# Designing a minibinder for a DNA cytosine methyltransferase

The target is a DNA cytosine methyltransferase from Actinomycetes, or possibly one domain of it. Its site spans an arginine-rich helix, neighboring strands and nearby loops.

Target sequence: MNDFTYLSLFSGIGGLDLGLDRAGMRCVGQVERDEFCRRVLTKHWPEVPRHDDINTAVDWWRAATRPVVRLVAGGPPCQPVSIAGRKLAQDDERWLWEPMRDLIDHTHPEWVLVENVPGLRTRGLAIIIRDLRDRGYRVRAGVVRACEMGAPHPRARVFTLAHTDSARCGPRRRLGPPGPTAVRAGGWPTEPRVGRVAHGVPAGVDRRRALGNAVVPAVGEHIGRLILGSA

Starting 85-residue binder: MENLTKEEKKLVKKAKKLLLKYLKKKGLSKKDIKDIFVIIDKDENTIQLFVEEKEEIGDFFSFFYNPEKNRVYDADEYLEYIEKQ

Folding the sequences together gives this model.
Amino acid sequence: MNDFTYLSLFSGIGGLDLGLDRAGMRCVGQVERDEFCRRVLTKHWPEVPRHDDINTAVDWWRAATRPVVRLVAGGPPCQPVSIAGRKLAQDDERWLWEPMRDLIDHTHPEWVLVENVPGLRTRGLAIIIRDLRDRGYRVRAGVVRACEMGAPHPRARVFTLAHTDSARCGPRRRLGPPGPTAVRAGGWPTEPRVGRVAHGVPAGVDRRRALGNAVVPAVGEHIGRLILGSA
Amino acid sequence: MENLTKEEKKLVKKAKKLLLKYLKKKGLSKKDIKDIFVIIDKDENTIQLFVEEKEEIGDFFSFFYNPEKNRVYDADEYLEYIEKQ
């Protein structure tokens, strides 16, 4: 099995990261602003480089010799402003898709996985899809249902998965048509076998914030296996 | 968002019907579709539609229904529409 590296953005407490690890991928970096979350991440990935500010993450990545990144994964937390057709760009500073996009441009990964956080607006999803297609990715969006702590029913999470055939280690690659092995958005299981998130979150301080953005590790493992099966 | 209101269920049914017509024009018939998943965007007044094909035939995976225009869009079409508003 080839070394399948990933860079984790907006990592939270590492639920998605743990799932990707279980699928057989290797974390090579994490970006997470919240200090509590970074302490949890450090406990589980003590040797992984970590950064706190997505807006300076390209500079941080450049500052050292880094492995090739095959997957960039994360869920940018804020949404673009409303459907009025007129963008309030100066008021959209909280939507962190653009810094994530900059890292994608810098690292040229074969795969991109975007978690569409709850409440993602239609404009935001369309922008993500267009931006990735403009960069030569074949893009899928899929729905995965997973249990969340305190929820009486599984919640649906939308993921955007992008794939391109790239020359390994090439900073830029001319892209042909999408390959037949691209992951289908509609082929994602709707009911993954997952445990309740409460068992994976430390009790006490910051529990509500940590749970609000957490991805159940079993969901990450399932998606990671789909990617690896397509590679 | 598992529990839809009666009004939301009615809109979803309408959106799926229009999506099936849209897809048929593009060469994907109802028999090729395993499921259609929806997310309602109340703030943008849209329904996001995600197609699961039985077998991969093409790139028919995400679409957006606008109740005001009673129309289904792909991502590029939706952004063009928004930019004209």

Every structure and outcome here is computed, not measured in a laboratory. All edits are to the binder, and each mutant is compared with the working design, the best so far.

## The binder's sheet and second helix

Is the mutant with serine 62 to glycine and tyrosine 78 to alanine better, worse or the same?

Prediction: Far worse. Tyr78 loses its packing on target Thr122, and position 62 its faint touch on Ile129 and Ala141. The binder shifts and loses further packing on Arg121 and Thr122, suggesting that these smaller side chains leave it poorly supported.

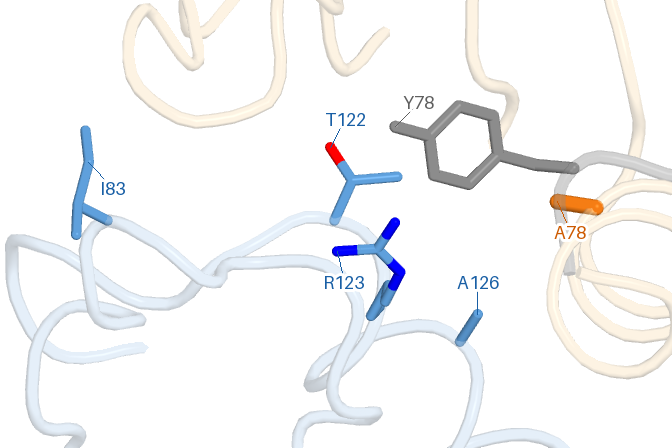
Tyrosine 78 to alanine near target Thr122 and Ala126, with the old side chain gray, the new one orange and target residues blue. Only one of the repeated predictions is pictured each time, with dashes for its possible hydrogen bonds; a bond that most other predictions lack is treated as absent in the text.

Would you keep or drop leucine 4 to phenylalanine with phenylalanine 37 to glutamine?

Prediction: Keep it; binding improves. Position 4 has no steady contact either way. Gln37 still packs on target Val143 and adds a hydrogen bond to its backbone, which phenylalanine's ring cannot make. As the pose shifts, the backbone of binder Val38 bonds to target Arg145. These bonds plausibly help, and this mutant becomes the working design.

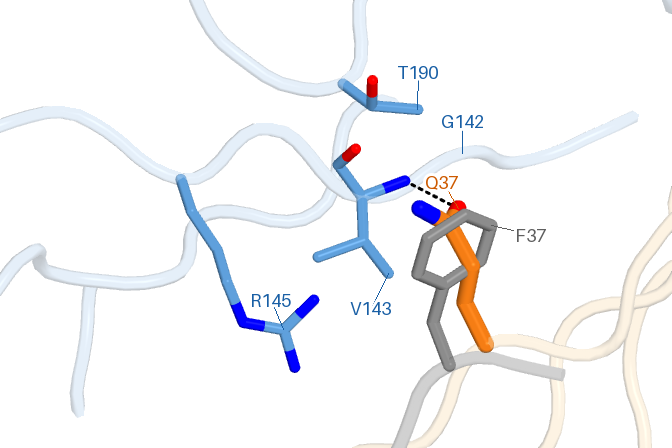
Phenylalanine 37 to glutamine beside target Val143 and Arg145.

If we change valine 38 to isoleucine and leucine 79 to glycine, do we lose affinity?

Prediction: Yes, it falls. Position 38 loses its backbone bond to target Arg145. Leu79 covers target Ala126, Ile127 and Arg130, whereas glycine only grazes Arg130. New salt bridges elsewhere apparently cannot compensate.

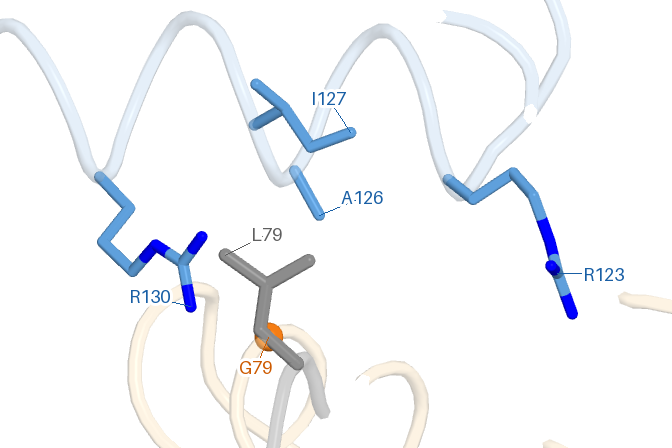
Leucine 79 to glycine near target Ala126, Ile127 and Arg130.

How does aspartate 59 to glycine with serine 62 to valine compare?

Prediction: About the same, so the working design stays. Gly59 gives up contact with target Arg138, while the larger, nonpolar Val62 packs on Ile129 and Ala141, which serine only brushes. Loss and gain may cancel.

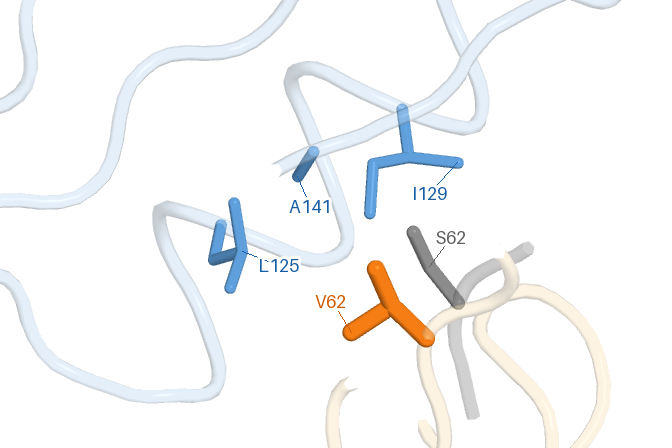
Serine 62 to valine beside target Ile129 and Ala141.

Would you keep valine 38 to threonine with glutamate 52 to aspartate?

Prediction: Either way; binding hardly shifts, and neither edit is carried forward. Thr38 retains the bond to target Arg145, which uses the binder's backbone. Position 52 stays peripheral, trading a slight touch on target Ala185 and Gly186 for one on Trp188.

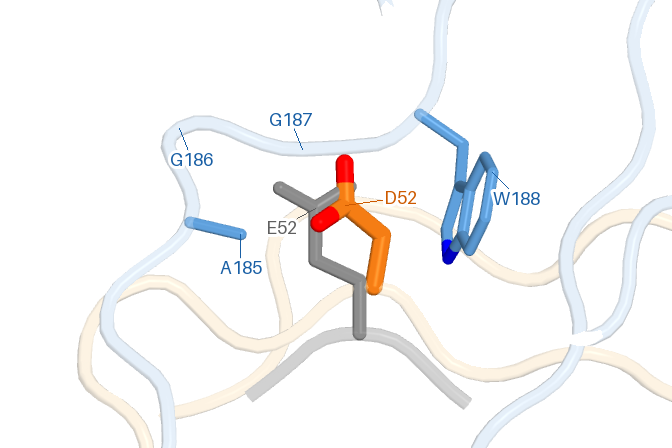
Glutamate 52 to aspartate near target Ala185, Gly186 and Trp188.

## The loop at 44 and the sheet's face

Do we lose affinity with glutamate 44 to methionine and phenylalanine 64 to valine?

Prediction: Yes, sharply. The mutant has no reliable placement. In the working design, Glu44 hydrogen-bonds to the backbone of target Arg123, and Phe64 lies across Thr122, Leu125 and Ala126. Losing either the carboxylate or the broad ring could be responsible.

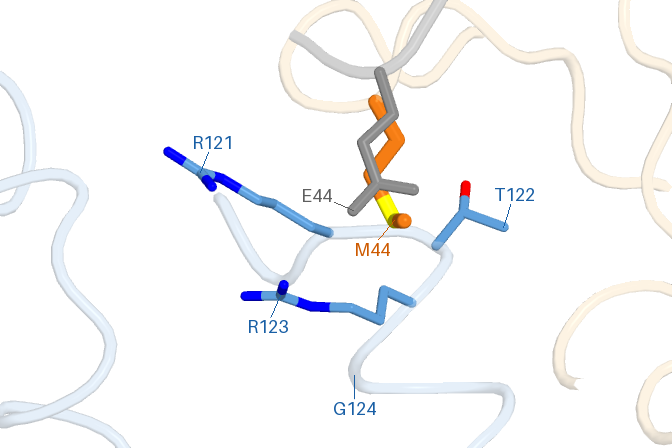
Glutamate 44 to methionine near target Arg121, Thr122 and Arg123, with the mutant overlaid on the earlier pose.

Is glutamate 44 to proline with phenylalanine 50 to methionine better, worse or the same?

Prediction: Far worse. Again, the docking is uncertain. Proline lacks glutamate's bonding group and constrains the loop. Flexible methionine may poorly replace the ring that covers target Leu125, Ala141, Val143 and Val158.

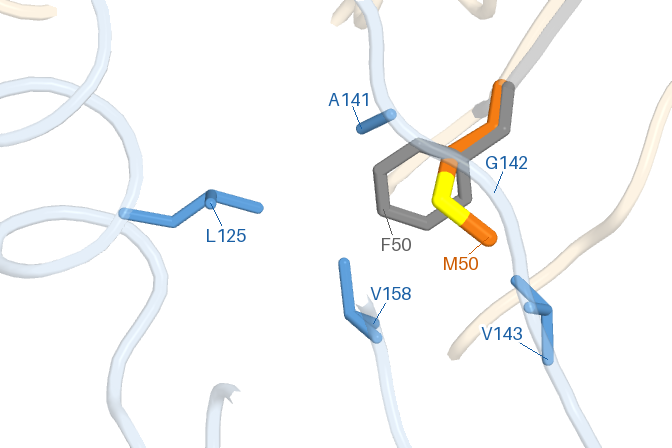
Phenylalanine 50 to methionine near target Leu125, Val143 and Val158, with the mutant overlaid on the earlier pose.

## Around the target's helix and strands

Would you keep or drop phenylalanine 61 to glutamate with alanine 75 to valine?

Prediction: Keep it; binding strengthens. Position 61 exchanges packing on target Arg140 for a salt bridge with Arg133. Val75 retains alanine's contacts with target Ala126 and Ile129 and also reaches Arg130. Either could help, and both enter the working design.

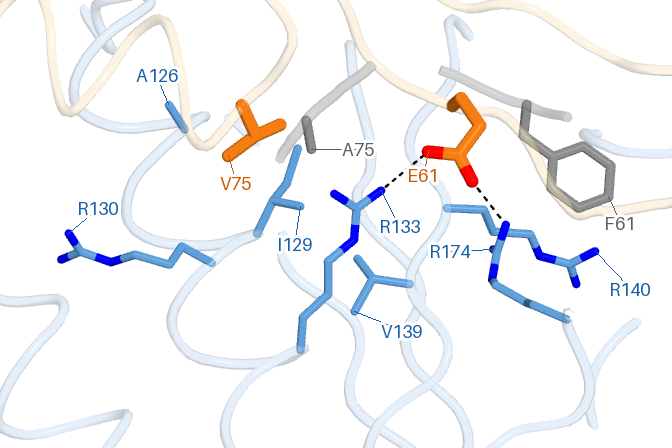
Phenylalanine 61 to glutamate and alanine 75 to valine near target Ile129, Arg130 and Arg133.

Does glutamine 48 to arginine with aspartate 59 to glutamate cost affinity?

Prediction: Yes, a great deal. Arg48 keeps the hydrogen bond to target Thr122 and adds one to Leu120's backbone, while Glu59 preserves the salt bridge with Arg138. These contacts do not explain the drop, though added positive charge may suit this arginine-rich site badly.

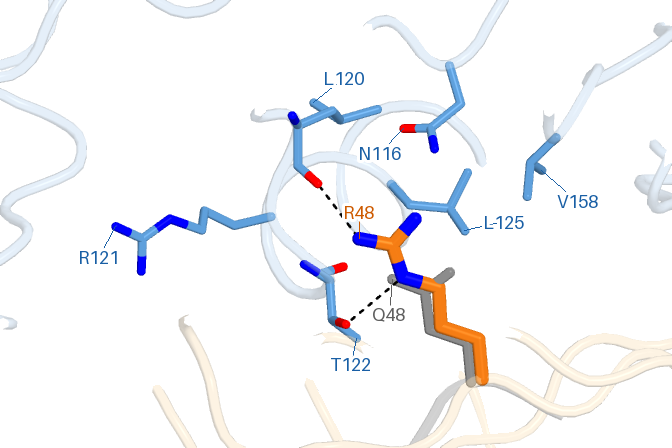
Glutamine 48 to arginine near target Leu120, Arg121 and Thr122.

How does the mutant with isoleucine 39 to methionine, glutamate 53 to glutamine, glutamate 61 to glycine and serine 62 to threonine compare?

Prediction: Better. The longer Met39 keeps target Val143 and Val158 and extends to Ala156 and Arg157. Thr62 packs on target Ile129, and position 53 remains out of steady contact. Gly61 loses the bridge to target Arg133, but binder Asp59 takes it over in the shifted pose. Broader packing may explain the gain, though no edit is isolated. All four join the working design.

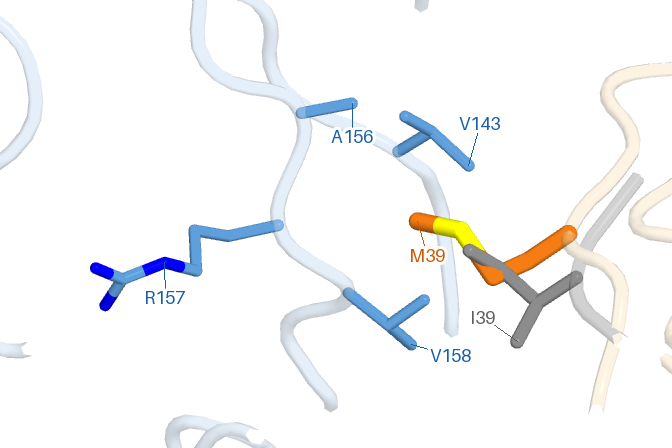
Isoleucine 39 to methionine beside target Val143, Ala156, Arg157 and Val158.

## The polar cluster and its neighbors

Would you keep glutamine 48 to tryptophan with phenylalanine 50 to tyrosine?

Prediction: Drop it; binding suffers badly. Trp48 still bonds to target Thr122 and adds packing on Arg121, Thr122, Leu125 and Val158, while Tyr50 keeps phenylalanine's partners. However, binder Met39, Glu44 and Thr46 lose contacts. Tryptophan may crowd its neighbors, or tyrosine's hydroxyl may fit the nonpolar patch poorly.

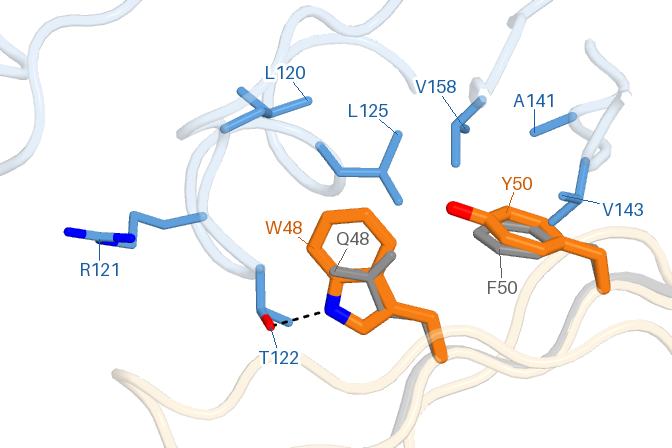
Glutamine 48 to tryptophan and phenylalanine 50 to tyrosine near target Thr122, Leu125 and Val158, with the old binder overlaid on the new pose.

If we change aspartate 41 to tyrosine and glutamine 48 to serine, do we lose affinity?

Prediction: Yes, it falls. Asp41 hydrogen-bonds to target Thr122 and its backbone, whereas Tyr41 only rests on Arg121. Serine seems too short to keep Gln48's bond to Thr122. Binder Glu44 gains bonds there, but Met39 loses most of its packing.

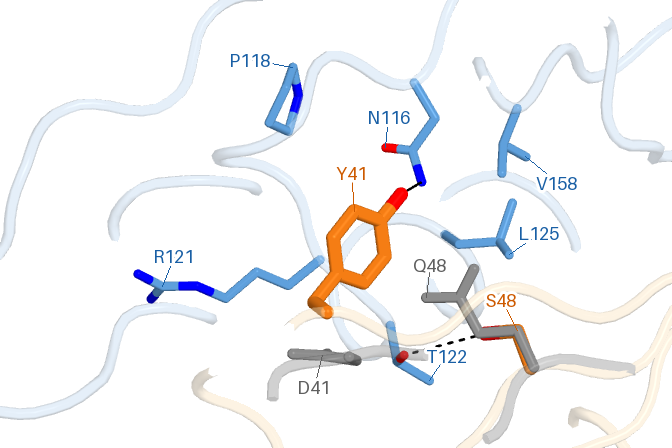
Aspartate 41 to tyrosine and glutamine 48 to serine near target Arg121 and Thr122, with the old binder overlaid on the new pose.

Is the mutant with aspartate 41 to serine, aspartate 43 to glutamate, glutamate 44 to arginine and phenylalanine 50 to lysine better, worse or the same?

Prediction: Far worse. No dependable pose emerges. Plausible causes include removing Asp41's bonding carboxylate, reversing the charge that pairs with target Arg123, and putting lysine against a nonpolar patch. Position 43's part, beside target Arg121, is unknown.

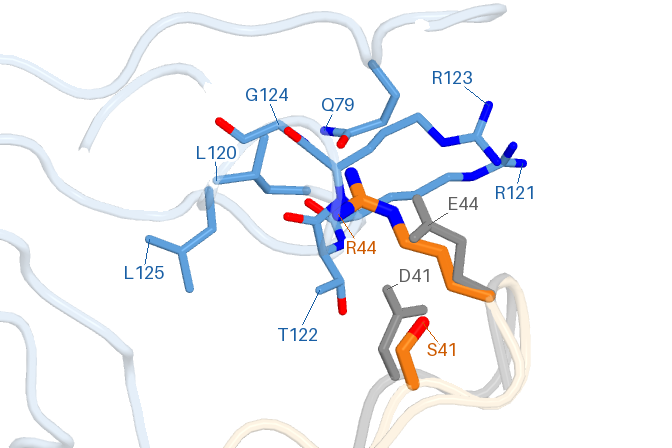
Aspartate 41 to serine and glutamate 44 to arginine near target Thr122 and Arg123, with the mutant overlaid on the earlier pose.

## The target's arginines

Would you keep or drop glutamate 56 to aspartate with leucine 79 to phenylalanine?

Prediction: Drop it; binding weakens. Glu56 bridges target Arg138 and Arg140, but the shorter aspartate reaches only Arg138. Phe79 keeps leucine's partners, so the lost bridge is the visible suspect, though the ring might also fit less well.

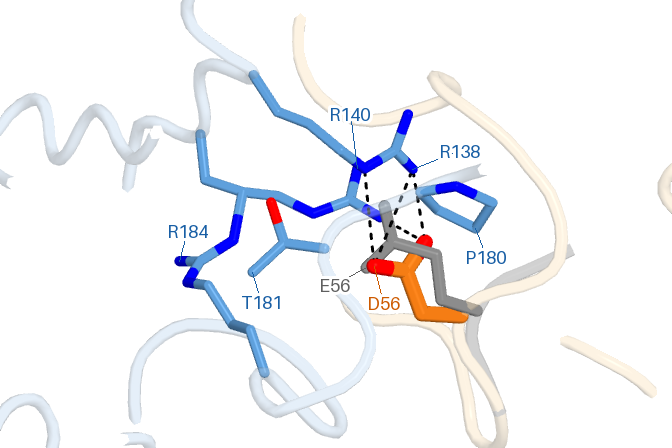
Glutamate 56 to aspartate near target Arg138 and Arg140, with the old binder overlaid on the new pose.

Do we lose affinity with aspartate 35 to asparagine and glutamate 44 to lysine?

Prediction: Yes, it declines. Position 35 has no steady contact before or after. Lys44 loses glutamate's packing and both its hydrogen bond and salt bridge to target Arg123. Repulsion between like charges is a likely contributor.

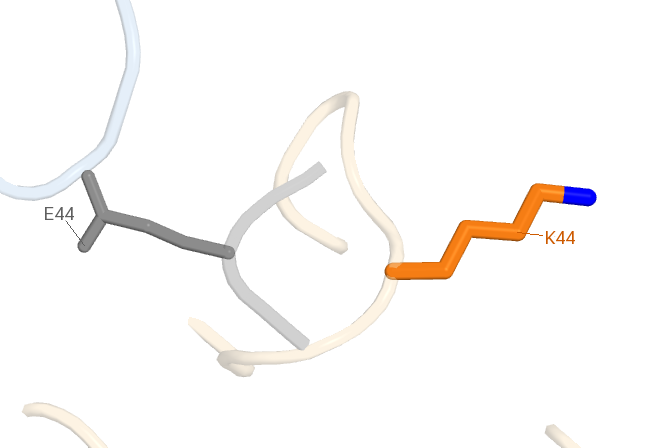
Glutamate 44 to lysine, with the old binder overlaid on the new pose and no target residue close enough to draw.

## Across the binding face

How does the mutant with methionine 39 to serine, threonine 46 to alanine, aspartate 59 to proline and phenylalanine 64 to tyrosine compare?

Prediction: Far worse. Ser39 only skims the target's strands, Ala46 cannot hydrogen-bond to Thr122, and Pro59 loses the bridge to Arg133. Tyr64 bonds to the backbone of target Thr122 and Ala126 but leaves Leu125. The binder shifts, and the losses apparently outweigh the new bonds.

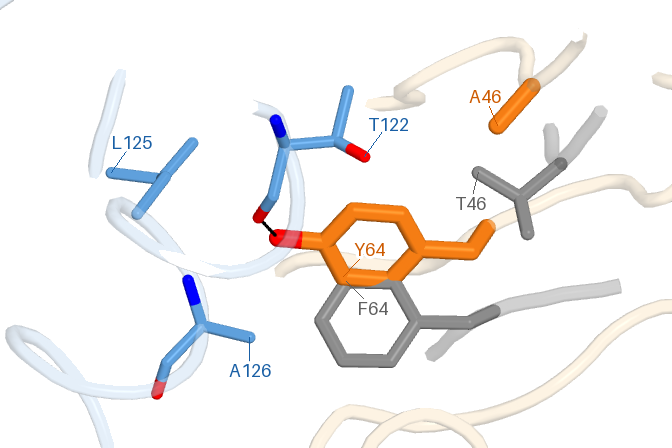
Threonine 46 to alanine and phenylalanine 64 to tyrosine near target Thr122, Leu125 and Ala126.

Would you keep glutamine 37 to phenylalanine, glycine 61 to aspartate, valine 75 to phenylalanine and leucine 79 to valine together?

Prediction: Drop them; binding suffers greatly. Phe37 forfeits the bond to target Val143's backbone, although Asp61 gains one to Ala141's. Phe75 trades target Ala126 for Arg133, and Val79 retains only Arg130. The shifted pose suggests a poorer fit along the target's helix.

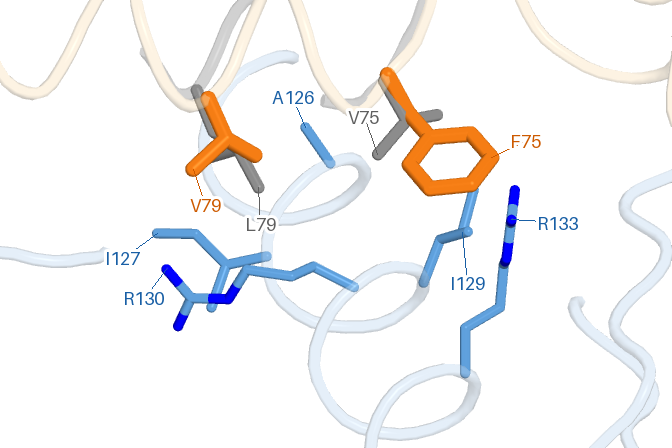
Valine 75 to phenylalanine and leucine 79 to valine near target Ala126, Arg130 and Arg133, with the old binder overlaid on the new pose.

Does lysine 34 to serine with aspartate 43 to glutamine cost affinity?

Prediction: No, it is roughly kept, and the working design stands. Position 34 makes no steady contact in either form. Position 43 swaps packing on target Arg121 for a hydrogen bond, apparently an even exchange.

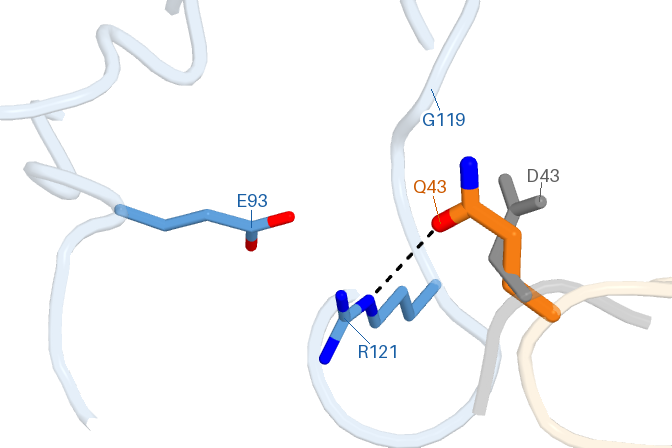
Aspartate 43 to glutamine beside target Arg121.

## What this target wants

The best design overall carries Phe4, Gln37, Met39, Gln53, Gly61, Thr62 and Val75. It is predicted to bind far better than the start, with a confidently modelled interface.

Final sequence: MENFTKEEKKLVKKAKKLLLKYLKKKGLSKKDIKDIQVMIDKDENTIQLFVEQKEEIGDFGTFFYNPEKNRVYDVDEYLEYIEKQ

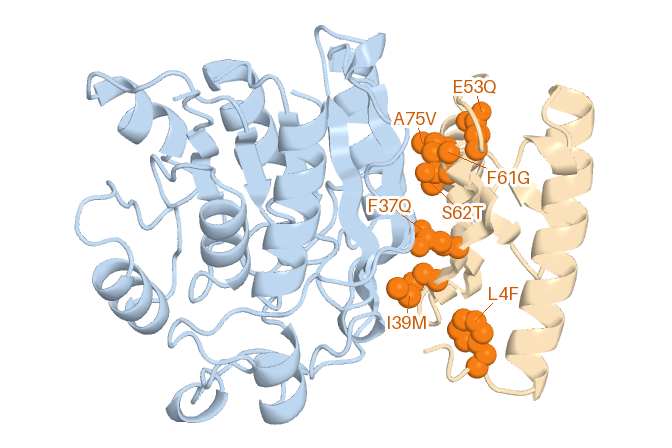
The final complex, with the target pale blue, the binder pale orange and side chains that differ from the start as orange spheres.

Because edits come in groups, individual preferences are inferences. The predictions favor a nonpolar center: binder Met39 and Phe50 on the target's strands around Val143 and Val158, and Phe64, Val75, Tyr78 and Leu79 along its helix, with Thr62 against Ile129.

They also favor well-placed polar groups. Binder Asp41, Thr46 and Gln48 hydrogen-bond to target Thr122, and Gln37 to Val143's backbone. Acidic side chains meet the target's arginines: Glu44 pairs with Arg123, Glu56 with Arg138 and Arg140, and Asp59 with Arg133. Binder positions 34, 43 and 52 appear more tolerant.

The predictions argue against replacing binder Glu44, Gln48, Phe50 or Leu79, shrinking the aromatic side chains at 64 and 78, or adding positive charge near the target's arginines. Extra bulk and hydrogen bonds are no guarantee of gain, particularly when they disturb neighboring contacts.